# Fitting a minibinder to spermidine N(1)-acetyltransferase

This site on spermidine N(1)-acetyltransferase from Actinomycetes poses a mixed chemical problem. Hydrophobic side chains on its strands lie close to acidic ones, while a neighbouring helix and loop offer small residues, charges and exposed backbone. A binder has to cover the nonpolar surfaces without stranding polar groups. Here a 76-residue minibinder goes through sets of replacements, each candidate being compared with the working design, the best so far. All structures and changes in binding are computed, and none is confirmed by measurement.

Target sequence: MTDPHILLPGQRVSLAMPDRDHLPDYHRWENDPGTILGFGTQVPQSWEVRAGGWEAAGRNRDFPQFEVITTEERTPVGLTTLQIDSAVRTAEYVILLAPEVRGQGLATEATALTLRWAFEYAALRMVWLKVLEPNAAGLTAYEKAGFKPAGRLRQSGYWRGRPCDELLMDAVAEDFPATP

Starting binder: SKKYPGVNRMYDGMFRIFRKHLRRQLEAAGFTGEEVEDILAMSNSEILELILEILKEHPEYLSNEELAELAVEKLR

In silico complex, binder last:
């Protein structure tokens, strides 16, 4: 097993480079019913599509991805990504955690570390996300990490087979304290 | 698949932003509005195949803007 390269250390989780040897884990996490529910998607992706996405995203400068690892055990437990629009220096944030670690408060630190990278290293002006309104755990994690409510898309999502609203949240660089 | 359903939220923004740059550059290259819409009707799977073909010829890291420029050259 190759040791991960830690980019940003944290207390419970750290951010590392994604590892191609972990791609089967990423694929499993992305197709997990809980992930599909939380993203509002209805169709799992094939291995072939996922492998192509690895190659395309890995060579795209506007698409940084981070593996979330546990700090103590160095176990891969999630992915975060910033989907950058370089014309306006903003990004959409997406996070996914392995099903085995959900509900343990890890999303807050993973999100905070990714926002630190976005503002301190990538010099983005703003980062935004969508979250399904019934996803109380996601909303709490994003608020604790520094996201603020930004809007509501009515009846635009599905939660447990029923329509629901999607909430927009954002974080702006001026609200993120610079490291001294 | 002929249609990429958006099932992978980890990548949806890449395709959305790539299409934005592709439209702008197709228009700048003189493609008609009908030609632009026909090209942008490609599925995410078709766009992924195009991007991977470009990357075989370009070993460096590329932005969505640079990928779109190279895509226009392939589509002429």
């Amino acid at each position: 097993m190759t040791d991960p390269h830690i980019l940003l250390p944290g207390q419970r989780v750290s951010l590392a480079m994604p590892d191609r040897d972990h791609l089967p884990d990423y694929h499993r996490w992305e197709n997990d019913p809980g992930t599909i529910l939380g993203f509002g998607t209805q169709v799992p992706q094939s291995w072939e599509v996922r492998a192509g996405g690895w190659e395309a995203a890995g060579r795209n400068r506007d698409f940084p991805q981070f593996e979330v690892i546990t700090t103590e055990e160095r176990t891969p437990v999630g992915l975060t990504t910033l989907q950058i629009d370089s014309a306006v220096r903003t990004a959409e944030y997406v996070i996914l955690l392995a099903p085995e670690v959900r509900g343990q408060g890890l999303a807050t630190e993973a999100t905070a570390l990714t926002l630190r990278w976005a503002f301190e290293y990538a010099a983005l002006r703003m980062v935004w996300l969508k979250v399904l309104e019934p996803n109380a755990a996601g909303l709490t994690a994003y608020e604790k990490a520094g996201f603020k409510p930004a809007g509501r898309l009515r009846q635009s999502g599905y939660w447990r087979g029923r329509p629901c609203d999607e909430l927009l949240m954002d974080a702006v660089a001026e609200d993120f304290p610079a490291t001294p | 698949s002929k249609k990429y359903p958006g099932v992978n939220r980890m990548y949806d923004g890449m395709f959305r932003i790539f299409r934005k740059h592709l439209r702008r550059q197709l228009e700048a290259a003189g493609f008609t509005g009908e030609e632009v819409e026909d090209i942008l009707a490609m599925s995410n799977s078709e766009i992924l195949e195009l991007i991977l073909e470009i990357l075989k010829e370009h070993p460096e890291y590329l932005s969505n803007e640079e990928l779109a420029e190279l895509a226009v050259e392939k589509l002429r």

## 1. Positions 10, 55 and 62

The outcome of replacing methionine 10 to glutamine, leucine 55 to glutamate and leucine 62 to glutamine is a predicted loss of binding. In the binder's N-terminal loop, Met10 fills a pocket lined by target Leu79, Val94 and Leu96, all of which glutamine stops touching. The new glutamate in helix 3 pairs with target Arg59 but approaches the like charge of target Glu55. Loop residue Gln62 loses the backbone bond to Arg59. Any of these may contribute.

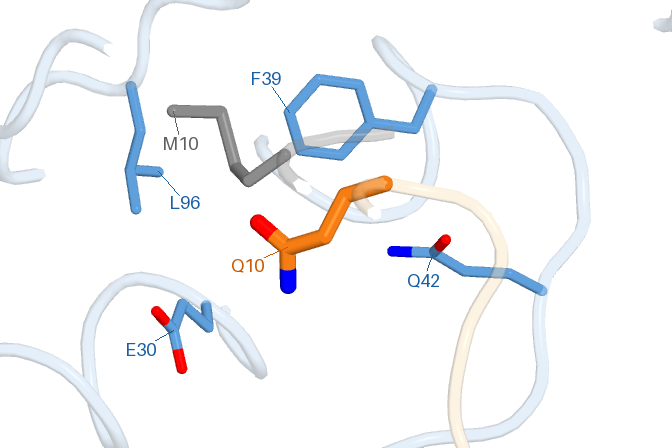
Methionine 10 to glutamine near target Glu30, Phe39 and Leu96, with the old binder overlaid on the new pose (old side chain gray, new orange, target blue). Here and below, any dashes link polar atoms that lie close in one sampled model; the description keeps to bonds found in a majority of the models.

## 2. Positions 9, 12 and 21

The candidate with arginine 9 to lysine, aspartate 12 to glutamate and histidine 21 to phenylalanine is worth a look, because it improves predicted binding. Loop residue Lys9 still lies against target Phe39 and Val94, trading a salt bridge with Glu92 for a hydrogen bond to the Lys130 backbone. In helix 1, Phe21 adds nonpolar contact with target Ala87, while Glu12 only grazes the target. Credit cannot be divided, and all three enter the working design.

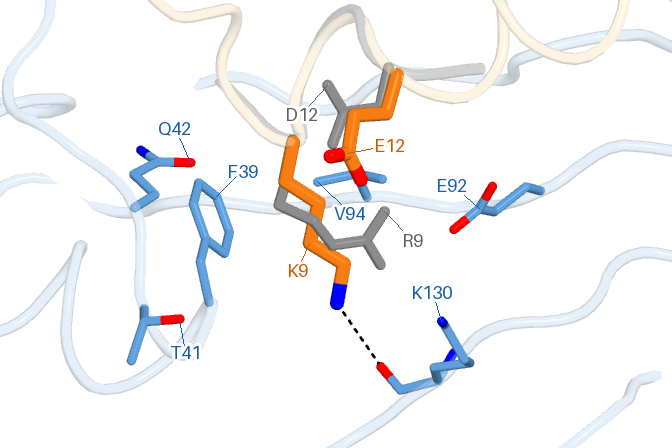
Arginine 9 to lysine and aspartate 12 to glutamate, with target Phe39, Glu92, Val94 and Lys130.

## 3. Positions 3 and 10

When introduced into this binder, lysine 3 to serine and methionine 10 to asparagine impair predicted binding. Position 3 has no lasting contact either way. Asn10 hydrogen-bonds to target Glu30 but abandons the hydrophobic pocket, probably a poor exchange.

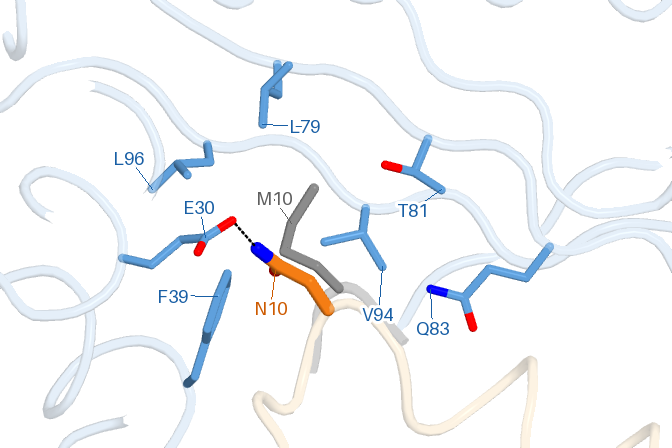
Methionine 10 to asparagine among target Glu30, Phe39, Leu79, Val94 and Leu96.

## 4. Positions 5 and 61

When proline 5 to glycine and tyrosine 61 to glutamate are introduced, the modelled complex is about as tight as before. These loop replacements give up contact with target Val49 and Arg61 respectively, suggesting that neither contact is essential. Neither replacement is kept here.

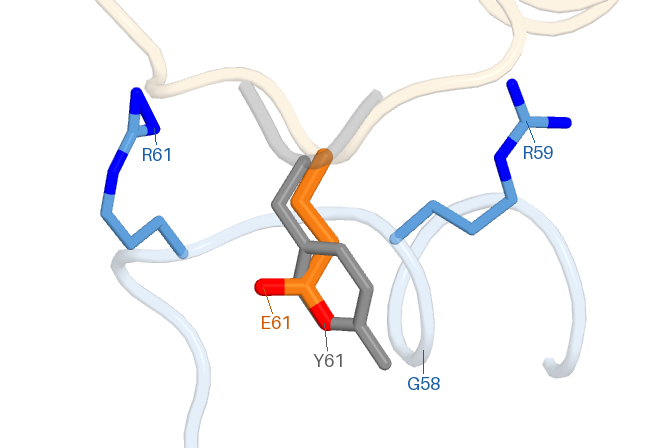
Tyrosine 61 to glutamate beside target Gly58, Arg59 and Arg61.

## 5. Positions 5, 7, 37 and 48

The outcome of proline 5 to glycine, valine 7 to phenylalanine, glutamate 37 to alanine and leucine 48 to asparagine is a predicted gain in binding. Phe7 reaches from its loop to target Val49 and Gly53, where valine had no lasting contact. Asn48, in helix 3, hydrogen-bonds to the backbone of target Gly52, which has no side chain to shield it. These look more influential than Gly5, which only brushes the target, or the distant Ala37. All four are carried forward.

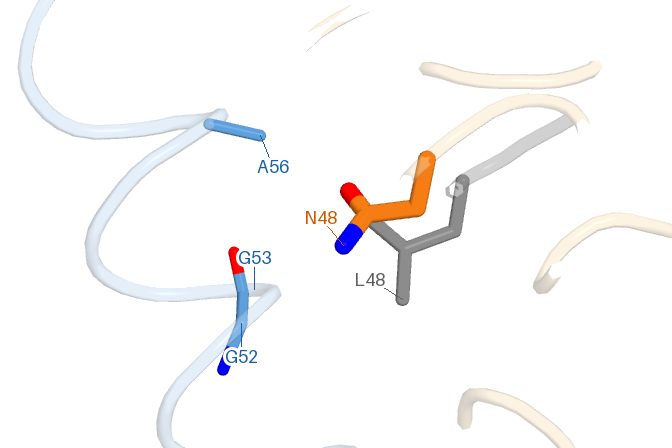
Leucine 48 to asparagine beside target Gly52, Gly53 and Ala56.

## 6. Positions 9, 11 and 66

The combination of lysine 9 to alanine, tyrosine 11 to phenylalanine and glutamate 66 to arginine is worth a look, because it hardly moves predicted binding. Ala9 keeps target Phe39 and the backbone bond to Gln83. Loop residue Phe11 loses the hydrogen bond to target Arg50 but retains most of its packing, and Arg66 in helix 4 forfeits the salt bridge to target Arg61. Gains and losses may cancel, and the working design stands.

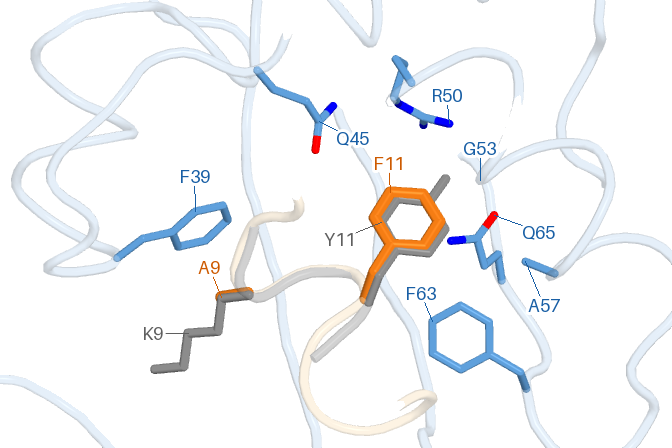
Tyrosine 11 to phenylalanine and lysine 9 to alanine, with target Phe39, Arg50, Gly53 and Phe63.

## 7. Positions 21, 48, 55 and 62

In this binder, phenylalanine 21 to glutamine, asparagine 48 to isoleucine, leucine 55 to threonine and leucine 62 to tyrosine together impair predicted binding. Ile48 cannot donate a side-chain hydrogen bond to target Gly52, Thr55 stops packing against target Arg59, and Gln21 loses a faint contact. Tyr62 adds a bond to the target's Ala56 backbone, apparently without compensating.

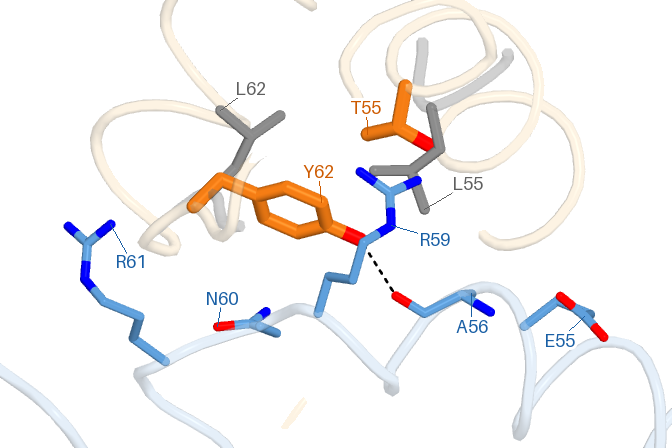
Leucine 62 to tyrosine and leucine 55 to threonine, with target Ala56, Arg59, Asn60 and Arg61.

## 8. Positions 10, 21, 63 and 67

When methionine 10 to arginine, phenylalanine 21 to tryptophan, serine 63 to aspartate and leucine 67 to alanine are introduced, the complex is predicted to be far weaker. No reliable binding arrangement emerges, so new contacts cannot be read. Burying a charge in the Met10 pocket is the likeliest cause, since the other positions were only lightly engaged.

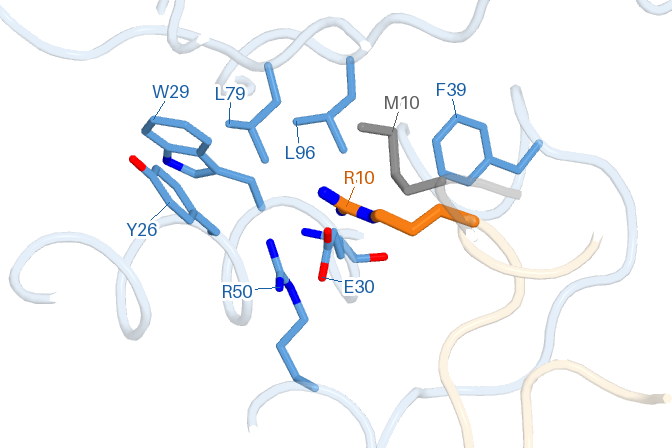
Methionine 10 to arginine, laid onto the earlier design's pose, near target Glu30, Phe39, Leu79 and Leu96.

## 9. Positions 9, 16, 52 and 64

The outcome of lysine 9 to glutamate, arginine 16 to glutamate, leucine 52 to valine and asparagine 64 to leucine is a large predicted loss of binding. The binder shifts. Glu9 leaves its site, and Glu16 in helix 1 loses the salt bridge to target Glu92, which plausibly repels both new acids. The shorter Val52 only skims the target helix, and Leu64 drops the hydrogen bond to target Asn60.

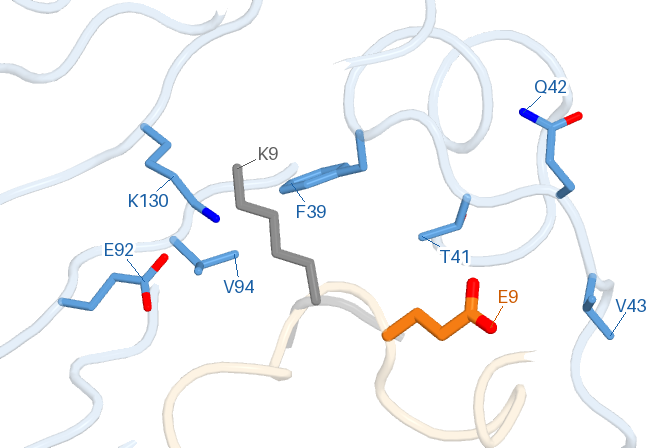
Lysine 9 to glutamate, with target Phe39, Gln42, Glu92 and Lys130.

## 10. Positions 7, 9 and 11

The candidate with phenylalanine 7 to isoleucine, lysine 9 to phenylalanine and tyrosine 11 to phenylalanine is worth a look, because it sharply impairs predicted binding. Ile7 loses target Val49 and Gly53. Phe9 moves toward target Glu30 and Thr35, giving up the bonds to Gln83 and Lys130. Phe11 preserves the ring's packing, so positions 7 and 9 are the likelier causes.

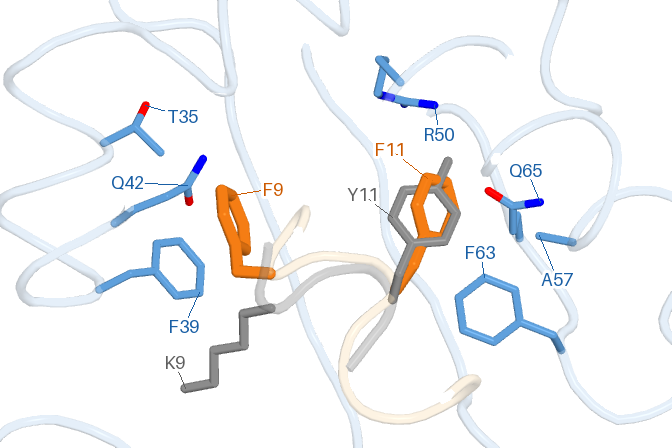
Tyrosine 11 to phenylalanine and lysine 9 to phenylalanine, with target Thr35, Phe39, Arg50 and Phe63.

## 11. Positions 51, 52, 63 and 66

Introduced together, isoleucine 51 to valine, leucine 52 to methionine, serine 63 to arginine and glutamate 66 to tryptophan impair predicted binding. In helix 3, Val51 nearly loses target Ala56, while Met52 packs as leucine did. Arg63 gains a salt bridge with target Asp62, and Trp66 loses the one with Arg61. The unchanged Lys9 also loses its hydrogen bonds, for no evident reason.

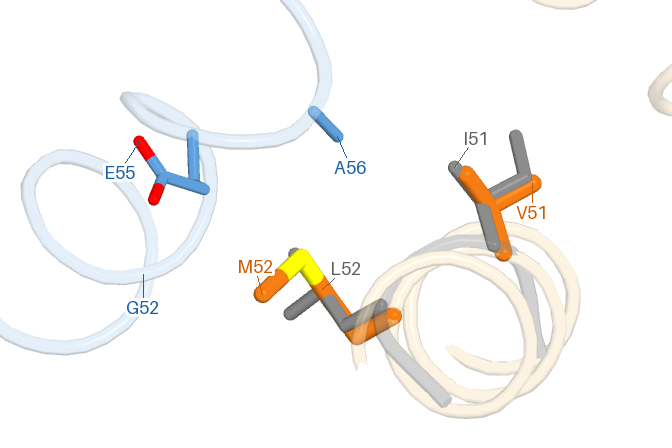
Leucine 52 to methionine and isoleucine 51 to valine, facing target Gly52, Glu55 and Ala56.

## 12. Positions 24 and 64

When arginine 24 to phenylalanine and asparagine 64 to leucine are introduced, the modelled complex is much weaker. Position 24, in helix 1, had only a marginal contact. Leu64, in helix 4, sets a hydrocarbon against target Asn60 and Asp62 where an amide once hydrogen-bonded to Asn60. That mismatch would fit candidate 9 too.

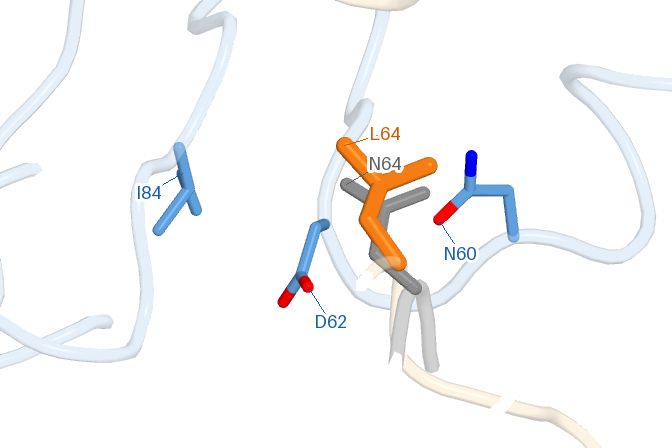
Asparagine 64 to leucine beside target Asn60, Asp62 and Ile84.

## 13. Positions 11 and 52

The outcome of tyrosine 11 to phenylalanine and leucine 52 to isoleucine is a predicted gain in binding. Phe11 packs against target Arg50, Gly53 and Phe63, so the hydroxyl appears dispensable. Ile52 adds target Gly52 to its contacts with Glu55 and Ala56, perhaps fitting this flat helix face better. Neither is tested alone, and both join the working design.

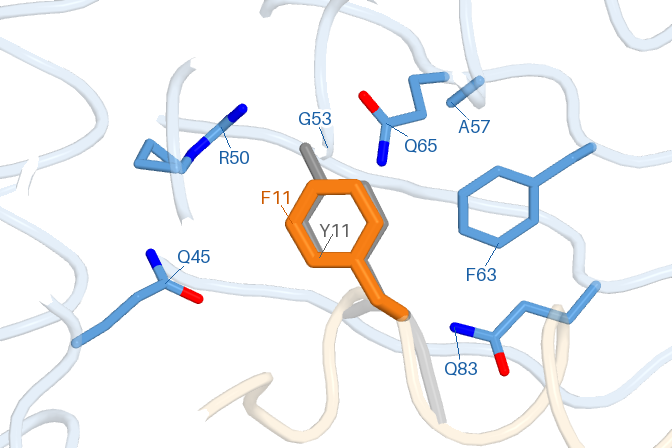
Tyrosine 11 to phenylalanine among target Arg50, Gly53, Ala57 and Phe63.

## 14. Positions 7 and 63

The pairing of phenylalanine 7 to alanine and serine 63 to glutamine is worth a look, because it greatly impairs predicted binding. Ala7 gains a backbone bond to target Val43 but loses Val49, and the binder's neighbouring Asn8 and Lys9 shed contacts. Gln63 adds a hydrogen bond to target Asp62. As in candidate 10, the ring at position 7 may be needed to seat the loop.

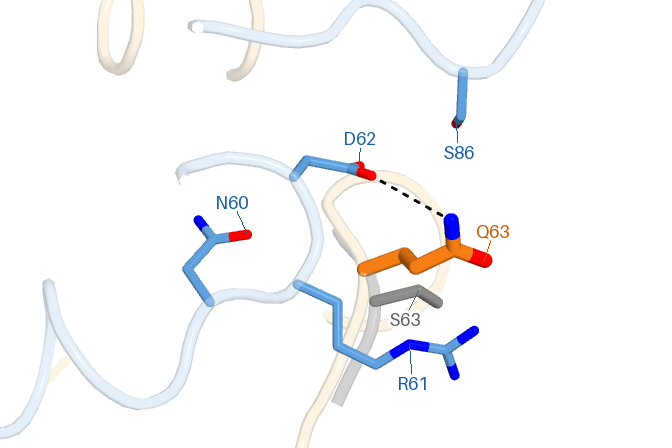
Serine 63 to glutamine near target Asn60, Arg61 and Asp62.

## 15. Positions 16, 17, 48 and 51

In this binder, arginine 16 to leucine, isoleucine 17 to valine, asparagine 48 to histidine and isoleucine 51 to valine severely impair predicted binding. Each removes something: Leu16 the salt bridge to target Glu92, Val17 the packing on Gln83, His48 the bond to Gly52, and Val51 the contact with Ala56. The losses probably accumulate.

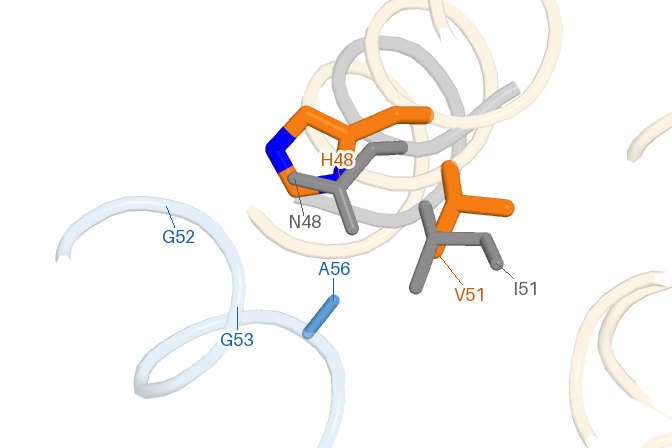
Asparagine 48 to histidine and isoleucine 51 to valine, facing target Gly52, Gly53 and Ala56.

## 16. Positions 48 and 61

When asparagine 48 to leucine and tyrosine 61 to glutamate are introduced, the modelled complex is weaker. Glu61 keeps tyrosine's contacts and was tolerated in candidate 4. Suspicion therefore falls on Leu48, which touches target Gly52 but cannot hydrogen-bond to it.

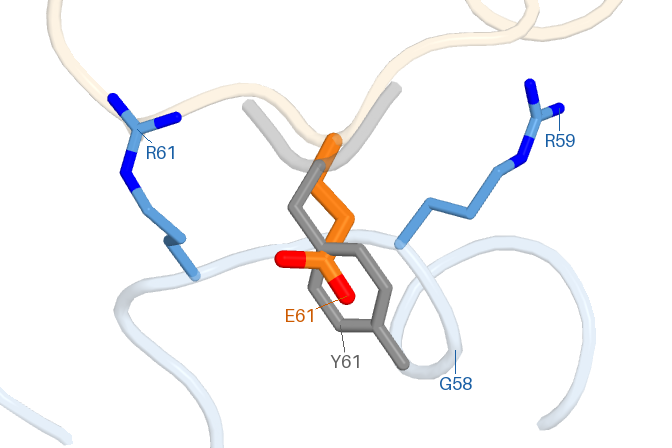
Tyrosine 61 to glutamate next to target Gly58, Arg59 and Arg61.

## 17. Positions 11 and 55

The outcome of phenylalanine 11 to aspartate and leucine 55 to lysine is a large predicted loss of binding. Asp11 is small and charged, and it loses the ring's packing against target Arg50, Gly53 and Phe63. Lys55 bonds to the backbone of target Ala56 and Gly58 but gives up leucine's packing. New polar bonds apparently do not repay the lost nonpolar contact.

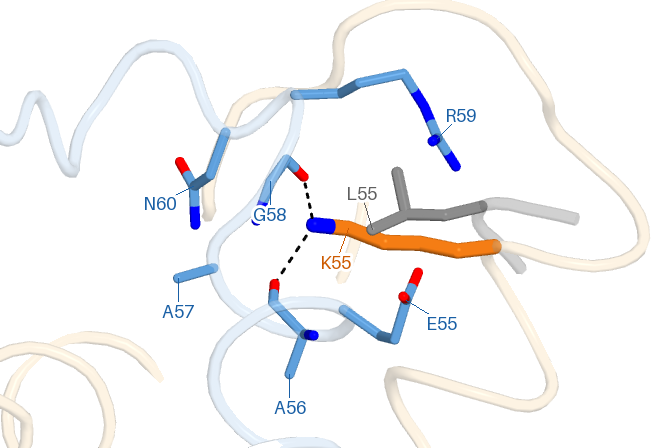
Leucine 55 to lysine beside target Ala56, Gly58 and Arg59.

## What the target wants

The best design is candidate 13, which accumulates the replacements from candidates 2, 5 and 13 and is predicted to bind far better than the starting binder.

Final binder: SKKYGGFNKMFEGMFRIFRKFLRRQLEAAGFTGEEVADILAMSNSEINELIIEILKEHPEYLSNEELAELAVEKLR

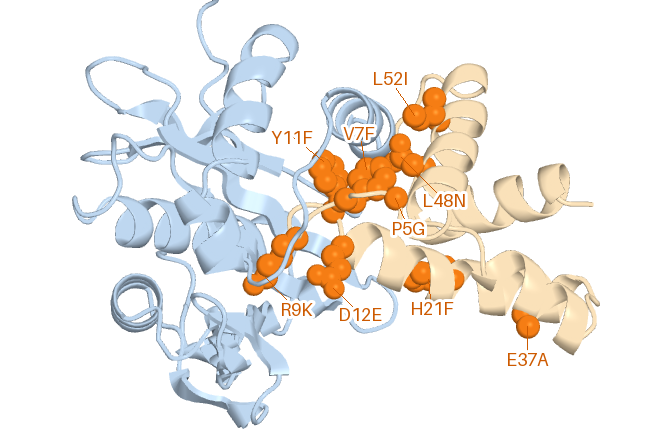
The final complex, with the target pale blue, the binder pale orange and side chains that differ from the start as orange spheres.

Because replacements come in groups, preferences at single positions remain inferences. The predictions favor a hydrophobic anchor in the binder's N-terminal loop: Met10 in the pocket formed by target Phe39, Leu79, Val94 and Leu96, flanked by aromatic rings at 7 and 11. Lysine suits position 9, and alanine seems tolerated there. In helix 1, they favor Arg16 opposite target Glu92, with Ile17 and Phe21 packing nearby.

Along the target's helix and the loop after it, the predictions favor full-sized aliphatic side chains at binder positions 51, 52 and 55, with asparagines at 48 and 64 bonding to target Gly52 and Asn60. They disfavor polar or charged residues at 10 and 55, an acid or a ring at 9, removal of the rings at 7 and 11, loss of the positive charge at 16, and hydrocarbons in place of either asparagine.